# Tuning a minibinder against a ParB-like protein

A tryptophan sits on a strand of our target, a ParB-like nuclease family protein from Actinoplanes. Its broad ring lies among hydrophobic side chains, with acidic loops nearby.

Target: MTVRRMPLTEVLAAFRPAFGGVTWKRAIPGILADPDSAQVVELLRAELVLHGGFAEPILVDPGAREILDGMHRIAAAVLTEHDALDLTDTEADLPEKRLVLATLGVAAMSSGAVDRLARALRSFPLAGGWTTCGMLFPGDDQVSGWWRCPPGQDTTLGAELVVRATRAGVPVSLISITGVDEPDEPE

Starting minibinder, 88 residues: MSLQEILRQAPRMTPGELADALKEEFKGMEDEEEARAQIEKLLESLGESDKGFRDRKMVLYALFHVAVERRESRAVFETLARKVRRYV

Modelled complex:
Amino acid sequence: MTVRRMPLTEVLAAFRPAFGGVTWKRAIPGILADPDSAQVVELLRAELVLHGGFAEPILVDPGAREILDGMHRIAAAVLTEHDALDLTDTEADLPEKRLVLATLGVAAMSSGAVDRLARALRSFPLAGGWTTCGMLFPGDDQVSGWWRCPPGQDTTLGAELVVRATRAGVPVSLISITGVDEPDEPE
Amino acid sequence: MSLQEILRQAPRMTPGELADALKEEFKGMEDEEEARAQIEKLLESLGESDKGFRDRKMVLYALFHVAVERRESRAVFETLARKVRRYV
């Protein structure tokens, strides 16, 4: 199918949560129990209020009746009581994005600093689309993370990470930024 | 700590602690094929487990992070990268 709009209640009835428990009643509280995921959901709720929808369709597998991409967006839609979502079963309908590893030096490392960085750096717009980070990996004086990044935006991503960390009160330096190429890259 | 114990303790770990525990466990595996097989076994266990969304996400991201540091084969990278993209 191409992109189609489906009522939220129909989405929840037709598809099971990705990787998740059997029911949406268990899956959504599970997402919200993770503070990093809960913050992504809150940002996505704000997007729904501001724009009346998401920039990207939810990716589904109709044969397996599964959500393949969009669990946080569905959680946000449920909490906001939004009426319908755009779906696709075709990855080509999604904006192209790469996984990019960035490592940031943090001179004043603490658990509070990591929490503020996670909130500030989780998700934000770039040219060509939103970038999102699944999780930060703190070390002694640095954090690493994986961002889904629009093509050609590695340099902009690095600059935005530094600016947004500074705005959050946790100045960082960019140690490295490396894209992970899709399957056709030779070793 | 064994890989099964690491999975059981994961809810009480930070992402960094989990990645370090996994890295330490894989550090002693000289055989690349053994390490790859253990990663694939963990992925199967994760898919069949009753773990919640957060725990699965933590383990998956930590495995991906470790696999990148170990320079695992392209097939393992592709599998982990695809799953990681699905959790955002």

Every structure and effect described here is computed rather than measured. Each mutant alters the best binder so far, the incumbent, and is compared with it.

## Mutant 1

Problem: Is Pro15Val + Tyr87Phe worth making?

Solution: Probably not; binding is predicted to fall. Helix 2 loses a proline and helix 5 a hydroxyl. Neither the start nor this mutant docks reliably, so contacts cannot say why.

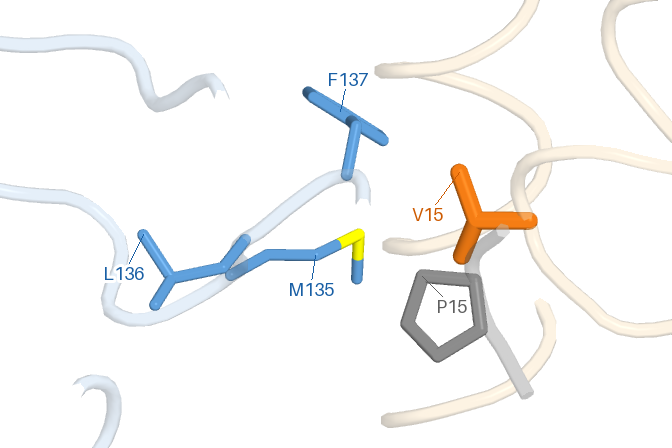
Pro15Val near target Met135, Leu136 and Phe137, with the old side chain gray, the new orange and target residues blue. In every panel, a dashed line is a polar contact in that particular model; the discussion ignores those that don't recur across predictions.

## Mutant 2

Problem: How does Phe53Ile + Phe64Gly change affinity?

Solution: It lowers predicted affinity. Helix 4 loses aromatic bulk, and glycine may loosen it, but the binder's placement is uncertain.

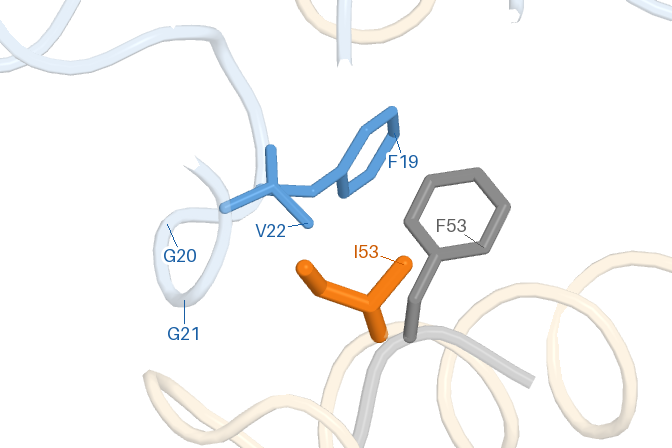
Phe53Ile near target Phe19 and Gly20, with the old binder overlaid on the new pose.

## Mutant 3

Problem: Is Pro15Ile + Ala81Phe a stronger binder?

Solution: No, it is predicted to be weaker. Helices 2 and 5 gain hydrophobic bulk, with no dependable interface to interpret.

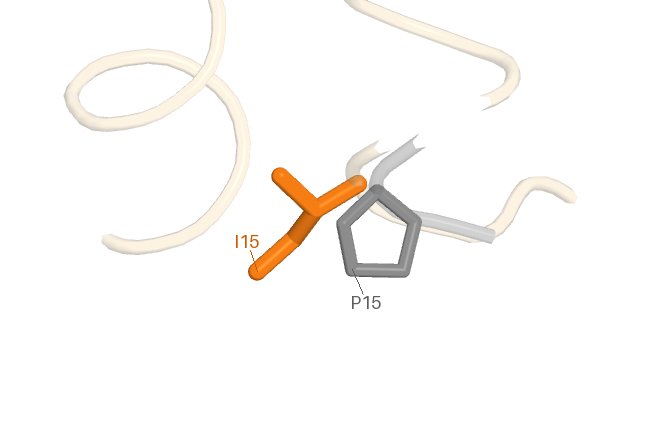
Pro15Ile, with the old binder overlaid on the new pose.

## Mutant 4

Problem: What's the verdict on Pro15Glu + Phe64Met?

Solution: Unfavorable: weaker modelled binding. Helix 2 gains a charge and helix 4 a flexible side chain, but docking stays unresolved.

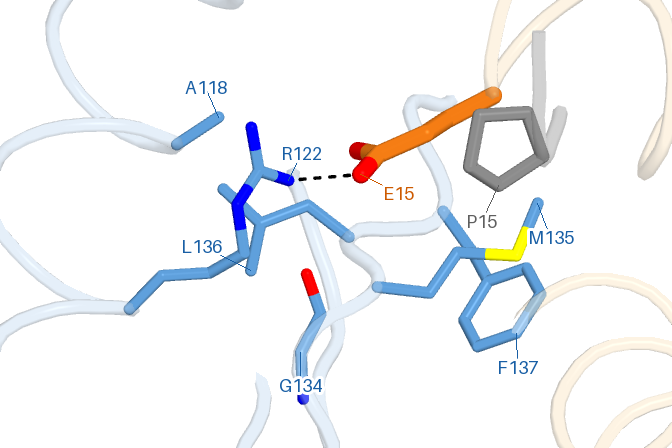
Pro15Glu near target Arg122, Met135 and Phe137.

## Mutant 5

Problem: Better, worse or a tie for His65Ile + Arg86Thr?

Solution: Worse, as computed. Both replacements are beta-branched, which helices tend to dislike, though no trustworthy pose supports that explanation.

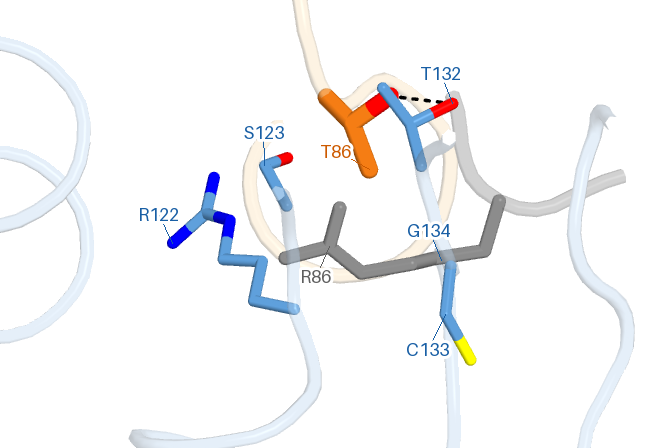
Arg86Thr near target Arg122 and Cys133, with the old binder overlaid on the new pose.

## Mutant 6

Problem: Is Phe64Met + Ser73Pro worth making?

Solution: Probably, yes. A large gain in binding is predicted, and both mutations carry forward.

The binder now docks convincingly, with Met64 on helix 4 against target Leu99 and Trp146. Methionine may fit around them better than a rigid ring. Pro73 makes no lasting contact but could stiffen its loop. Neither earns sole credit, and Phe64Met was also part of mutant 4.

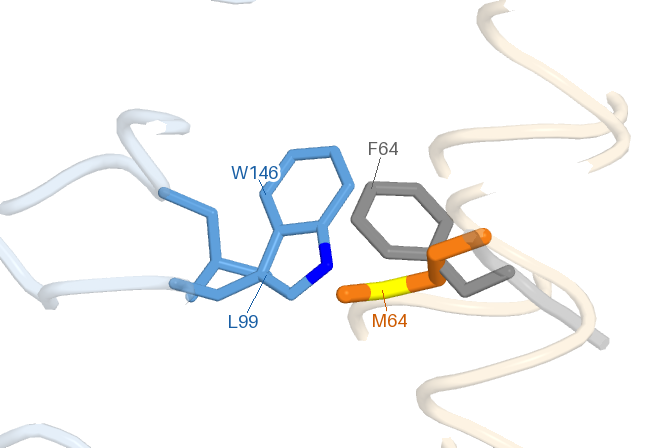
Phe64Met beside target Leu99 and Trp146.

## Mutant 7

Problem: How does Ala62Leu + Arg85Trp change affinity?

Solution: Predicted affinity drops sharply. In the incumbent, Ala62 grazes target Phe137, while Arg85 on helix 5 forms salt bridges with target Asp69 and Glu91. Tryptophan cannot pair with those acids, which may explain why reliable docking disappears.

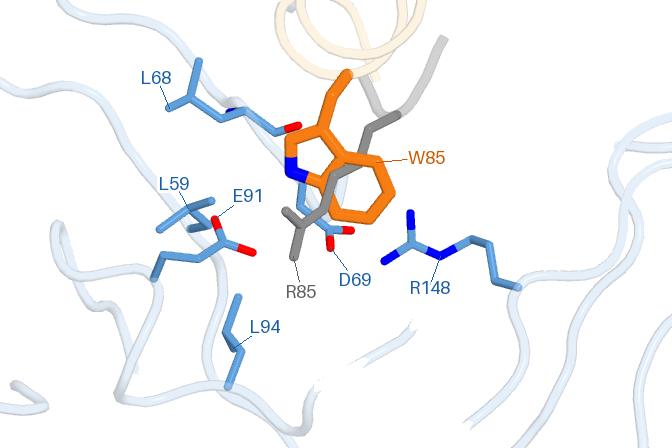
Arg85Trp overlaid on the incumbent's pose, near target Asp69, Glu91 and Arg148.

## Mutant 8

Problem: Is Leu43Asp + Glu48Arg a stronger binder?

Solution: No, it is expected to be much weaker. Neither helix 3 position holds the target before or after, and small contact shifts elsewhere explain little. Aspartate in place of leucine may disturb the binder's own fold.

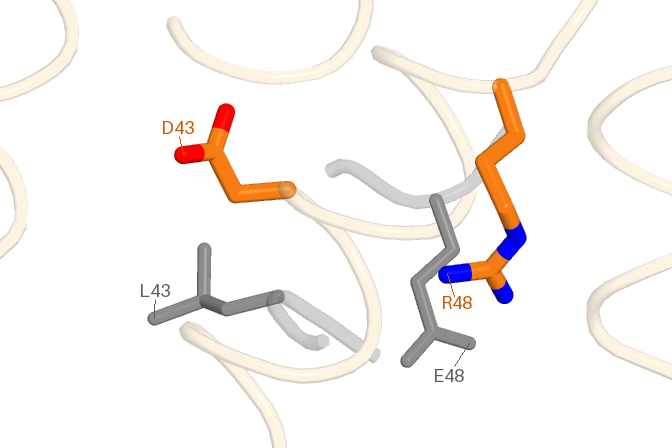
Leu43Asp + Glu48Arg in close-up.

## Mutant 9

Problem: What's the verdict on Phe53Thr + Lys57Arg?

Solution: Unfavorable: far weaker predicted binding. On helix 4, Phe53 rests against target Phe19 and Ile31. Lys57 pairs with target Asp34 and hydrogen-bonds to Ser37 and the Gly134 backbone. The mutant has no clear placement; threonine may be too small, or arginine too bulky.

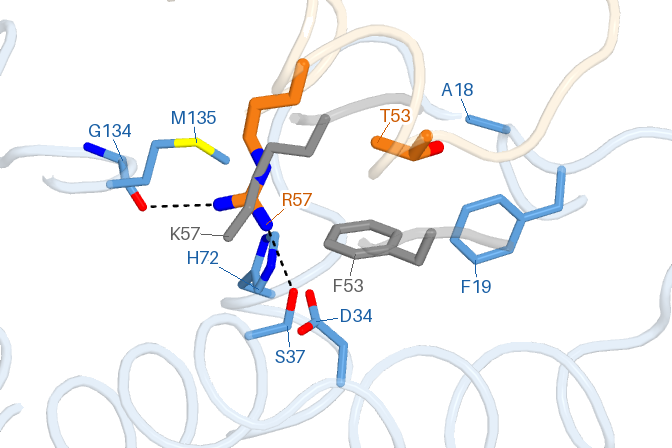
Phe53Thr + Lys57Arg near target Phe19, Asp34 and Ser37.

## Mutant 10

Problem: Better, worse or a tie for Arg74Pro + Val88Leu?

Solution: Far worse in the prediction. Arg74 only brushes target Glu182, and terminal Val88 skims the target's Asp69 to His72 stretch. Such light contacts hardly explain why docking becomes uncertain. Proline might distort the start of helix 5.

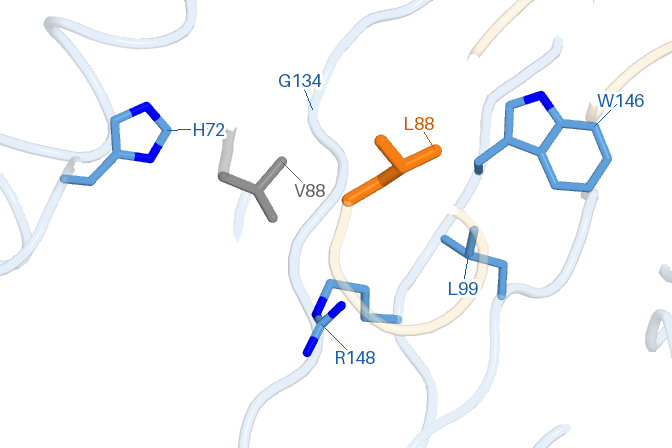
Val88Leu overlaid on the incumbent's pose, near target His72, Trp146 and Arg148.

## Mutant 11

Problem: Is Lys57Arg + Arg71Pro worth making?

Solution: Probably not; binding is predicted to fall steeply. Arg57 leans on target Met135 but keeps none of lysine's polar bonds, suggesting that charge alone is insufficient here. Loop position 71 has no stable contact either way. The binder also shifts, parting its Arg85 from target Asp69.

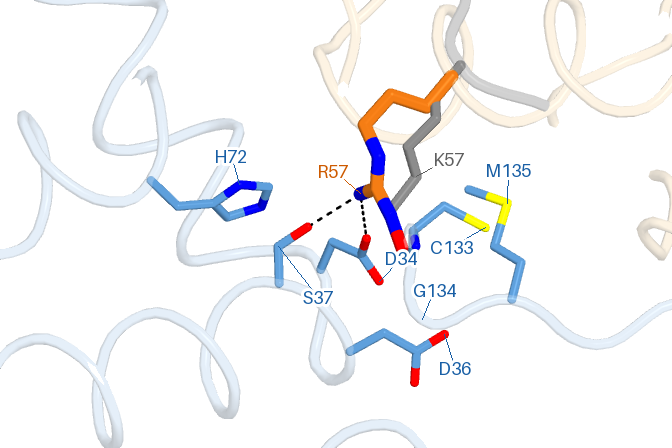
Lys57Arg near target Asp34, Ser37 and Met135.

## Mutant 12

Problem: How does Phe53Tyr + Arg56Gln change affinity?

Solution: It lowers computed affinity. Tyr53 retains target Phe19 and Ile31 and adds hydrogen bonds to Ser37 and His72, while Gln56 loses a faint contact with that same Phe19. The contacts leave the decline unexplained, though burying a hydroxyl can cost more than its bonds repay.

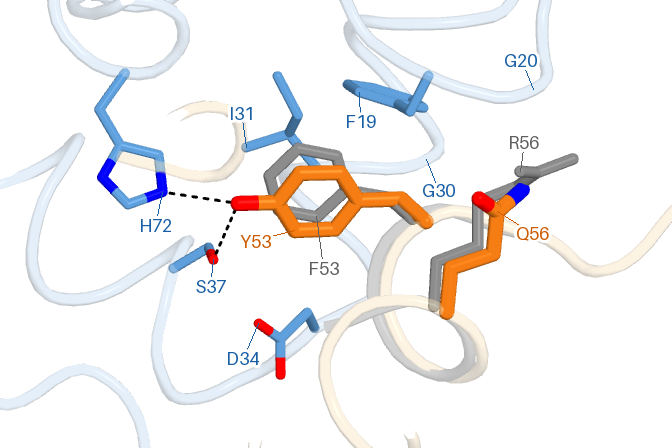
Phe53Tyr + Arg56Gln near target Phe19, Ile31, Ser37 and His72.

## Mutant 13

Problem: Is Lys57Asn + His65Tyr a stronger binder?

Solution: No, it is modelled as far weaker. Short, neutral Asn57 gives up the salt bridge to target Asp34. Further along helix 4, Tyr65 touches target Leu101, Phe137 and Ser144 but loses histidine's hydrogen bond to Trp146. The pose moves, again separating binder Arg85 from target Asp69.

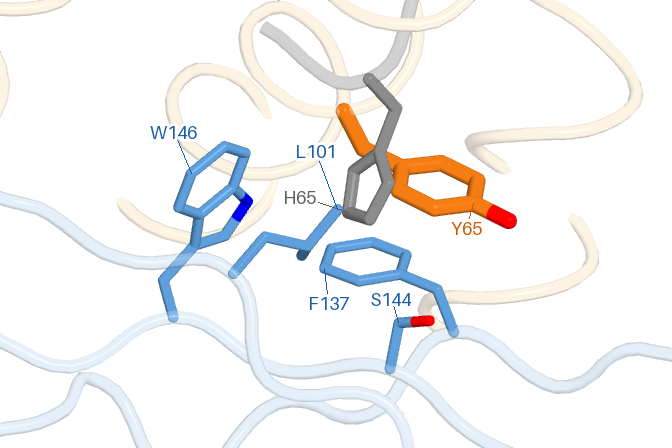
His65Tyr among target Leu101, Phe137, Ser144 and Trp146.

## Mutant 14

Problem: What's the verdict on Arg86Leu + Tyr87His?

Solution: Unfavorable: much weaker binding is expected. Arg86 lies against target Ala18 and Leu68 and pairs with Glu66, while binder Tyr87 meets target Phe19. The mutant has no convincing pose, perhaps because losing the charge and shrinking the ring releases helix 5.

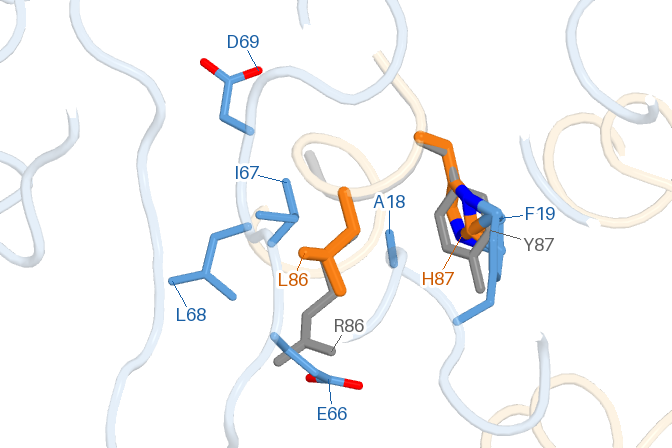
Arg86Leu + Tyr87His near target Ala18, Phe19, Glu66 and Leu68.

## Mutant 15

Problem: Better, worse or a tie for Ala19Leu + Phe77Arg?

Solution: Better, by prediction, and both mutations join the incumbent.

On helix 5, Phe77 rests on target Val180. Arg77 instead hydrogen-bonds to the backbone of target Val180 and Glu182 and forms a salt bridge with Asp184, a plausible match for this acidic loop. Leu19 on helix 2 keeps alanine's contact with target Phe137 and may fill the space better. Either could contribute.

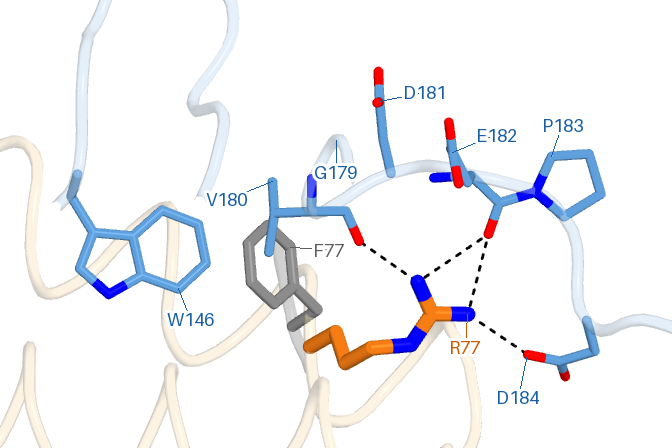
Phe77Arg beside target Val180, Glu182 and Asp184.

## Mutant 16

Problem: Is Glu72Arg + Tyr87Arg worth making?

Solution: Probably not; a large loss of binding is predicted. Loop residue 72 only grazes target Asp184 with either charge. Arg87 still meets target Phe19, and its backbone bonds to target His72, but binder Arg85 loses target Asp69. The added charge may unsettle this already basic tail.

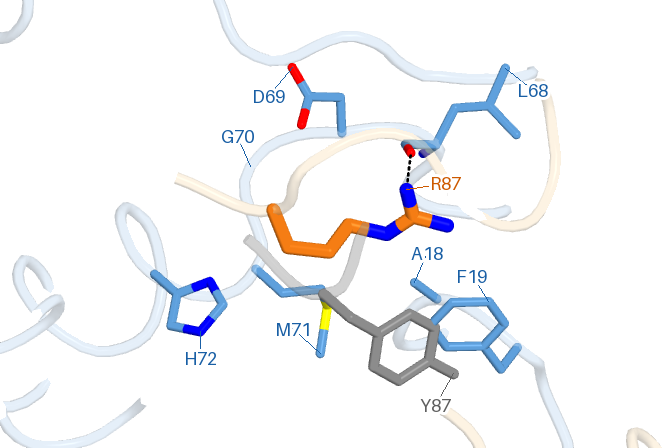
Tyr87Arg near target Phe19, Asp69 and His72, with the old binder overlaid on the new pose.

## Mutant 17

Problem: How does Arg85Ile + Arg86Asn change affinity?

Solution: It greatly lowers predicted affinity. Ile85 finds new packing, including target Leu99, and Asn86 bonds to the target backbone around Leu68. But the salt bridges to target Glu66, Asp69 and Glu91 vanish, and neutral contacts apparently cannot compensate.

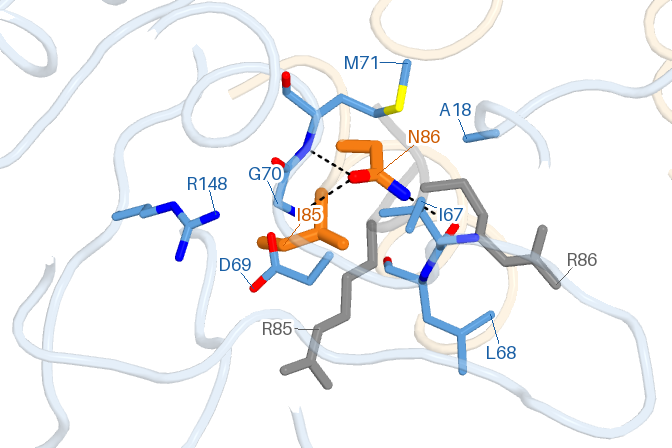
Arg85Ile + Arg86Asn near target Leu68, Asp69 and Arg148.

## Mutant 18

Problem: Is Val68Gln + Val88Gln a stronger binder?

Solution: No, it is predicted to bind about as well, so the incumbent stays. Gln68 on helix 4 keeps target Leu101 and Trp146, trading other packing for hydrogen bonds to Thr178 and the Gly179 backbone. Gln88 gains a hydrogen bond to target Arg148 but loses backbone bonds to Gly70 and Met71. The exchanges may cancel.

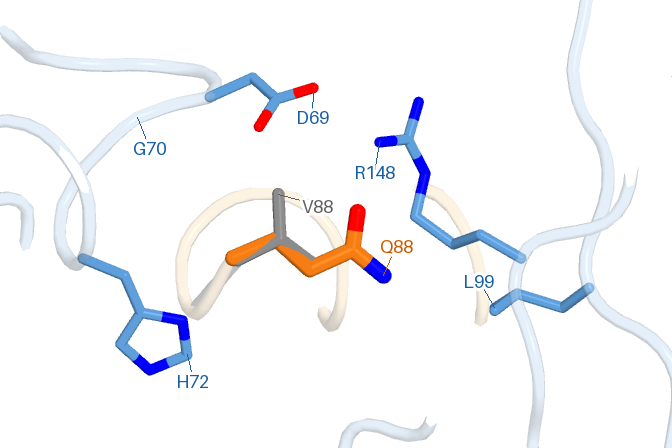
Val88Gln near target Gly70, His72 and Arg148.

## What this target wants

The best design is Ala19Leu + Phe64Met + Ser73Pro + Phe77Arg, with a confidently modelled interface and far stronger predicted binding than the start.

Final sequence: MSLQEILRQAPRMTPGELLDALKEEFKGMEDEEEARAQIEKLLESLGESDKGFRDRKMVLYALMHVAVERREPRAVRETLARKVRRYV

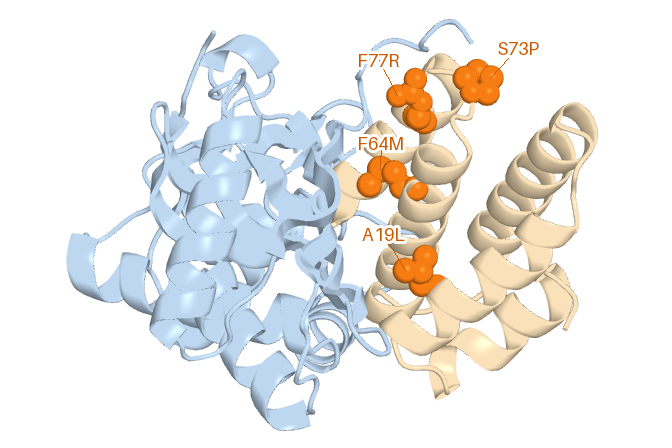
The final complex, with the target pale blue, the binder pale orange and mutated side chains as orange spheres.

The predictions favor hydrophobic cover for the target's strands. Binder Tyr61, Met64 and Val68 surround target Trp146, while binder Pro15, Leu19 and Ala62 meet target Phe137. Binder Phe53 and Tyr87 bring aromatic rings to target Phe19. Glutamine appears tolerable at binder positions 68 and 88, at least together.

Around that patch, they favor positive side chains that reach the target's acids: Lys57 for Asp34, Arg77 for Asp184, Arg85 for Asp69 and Glu91, and Arg86 for Glu66.

They disfavor replacing binder Lys57, even with arginine, removing the charges at 85 and 86, or giving up Phe53 or Tyr87, even where new hydrogen bonds appear. Because the mutations come in pairs, each single-position preference remains an inference.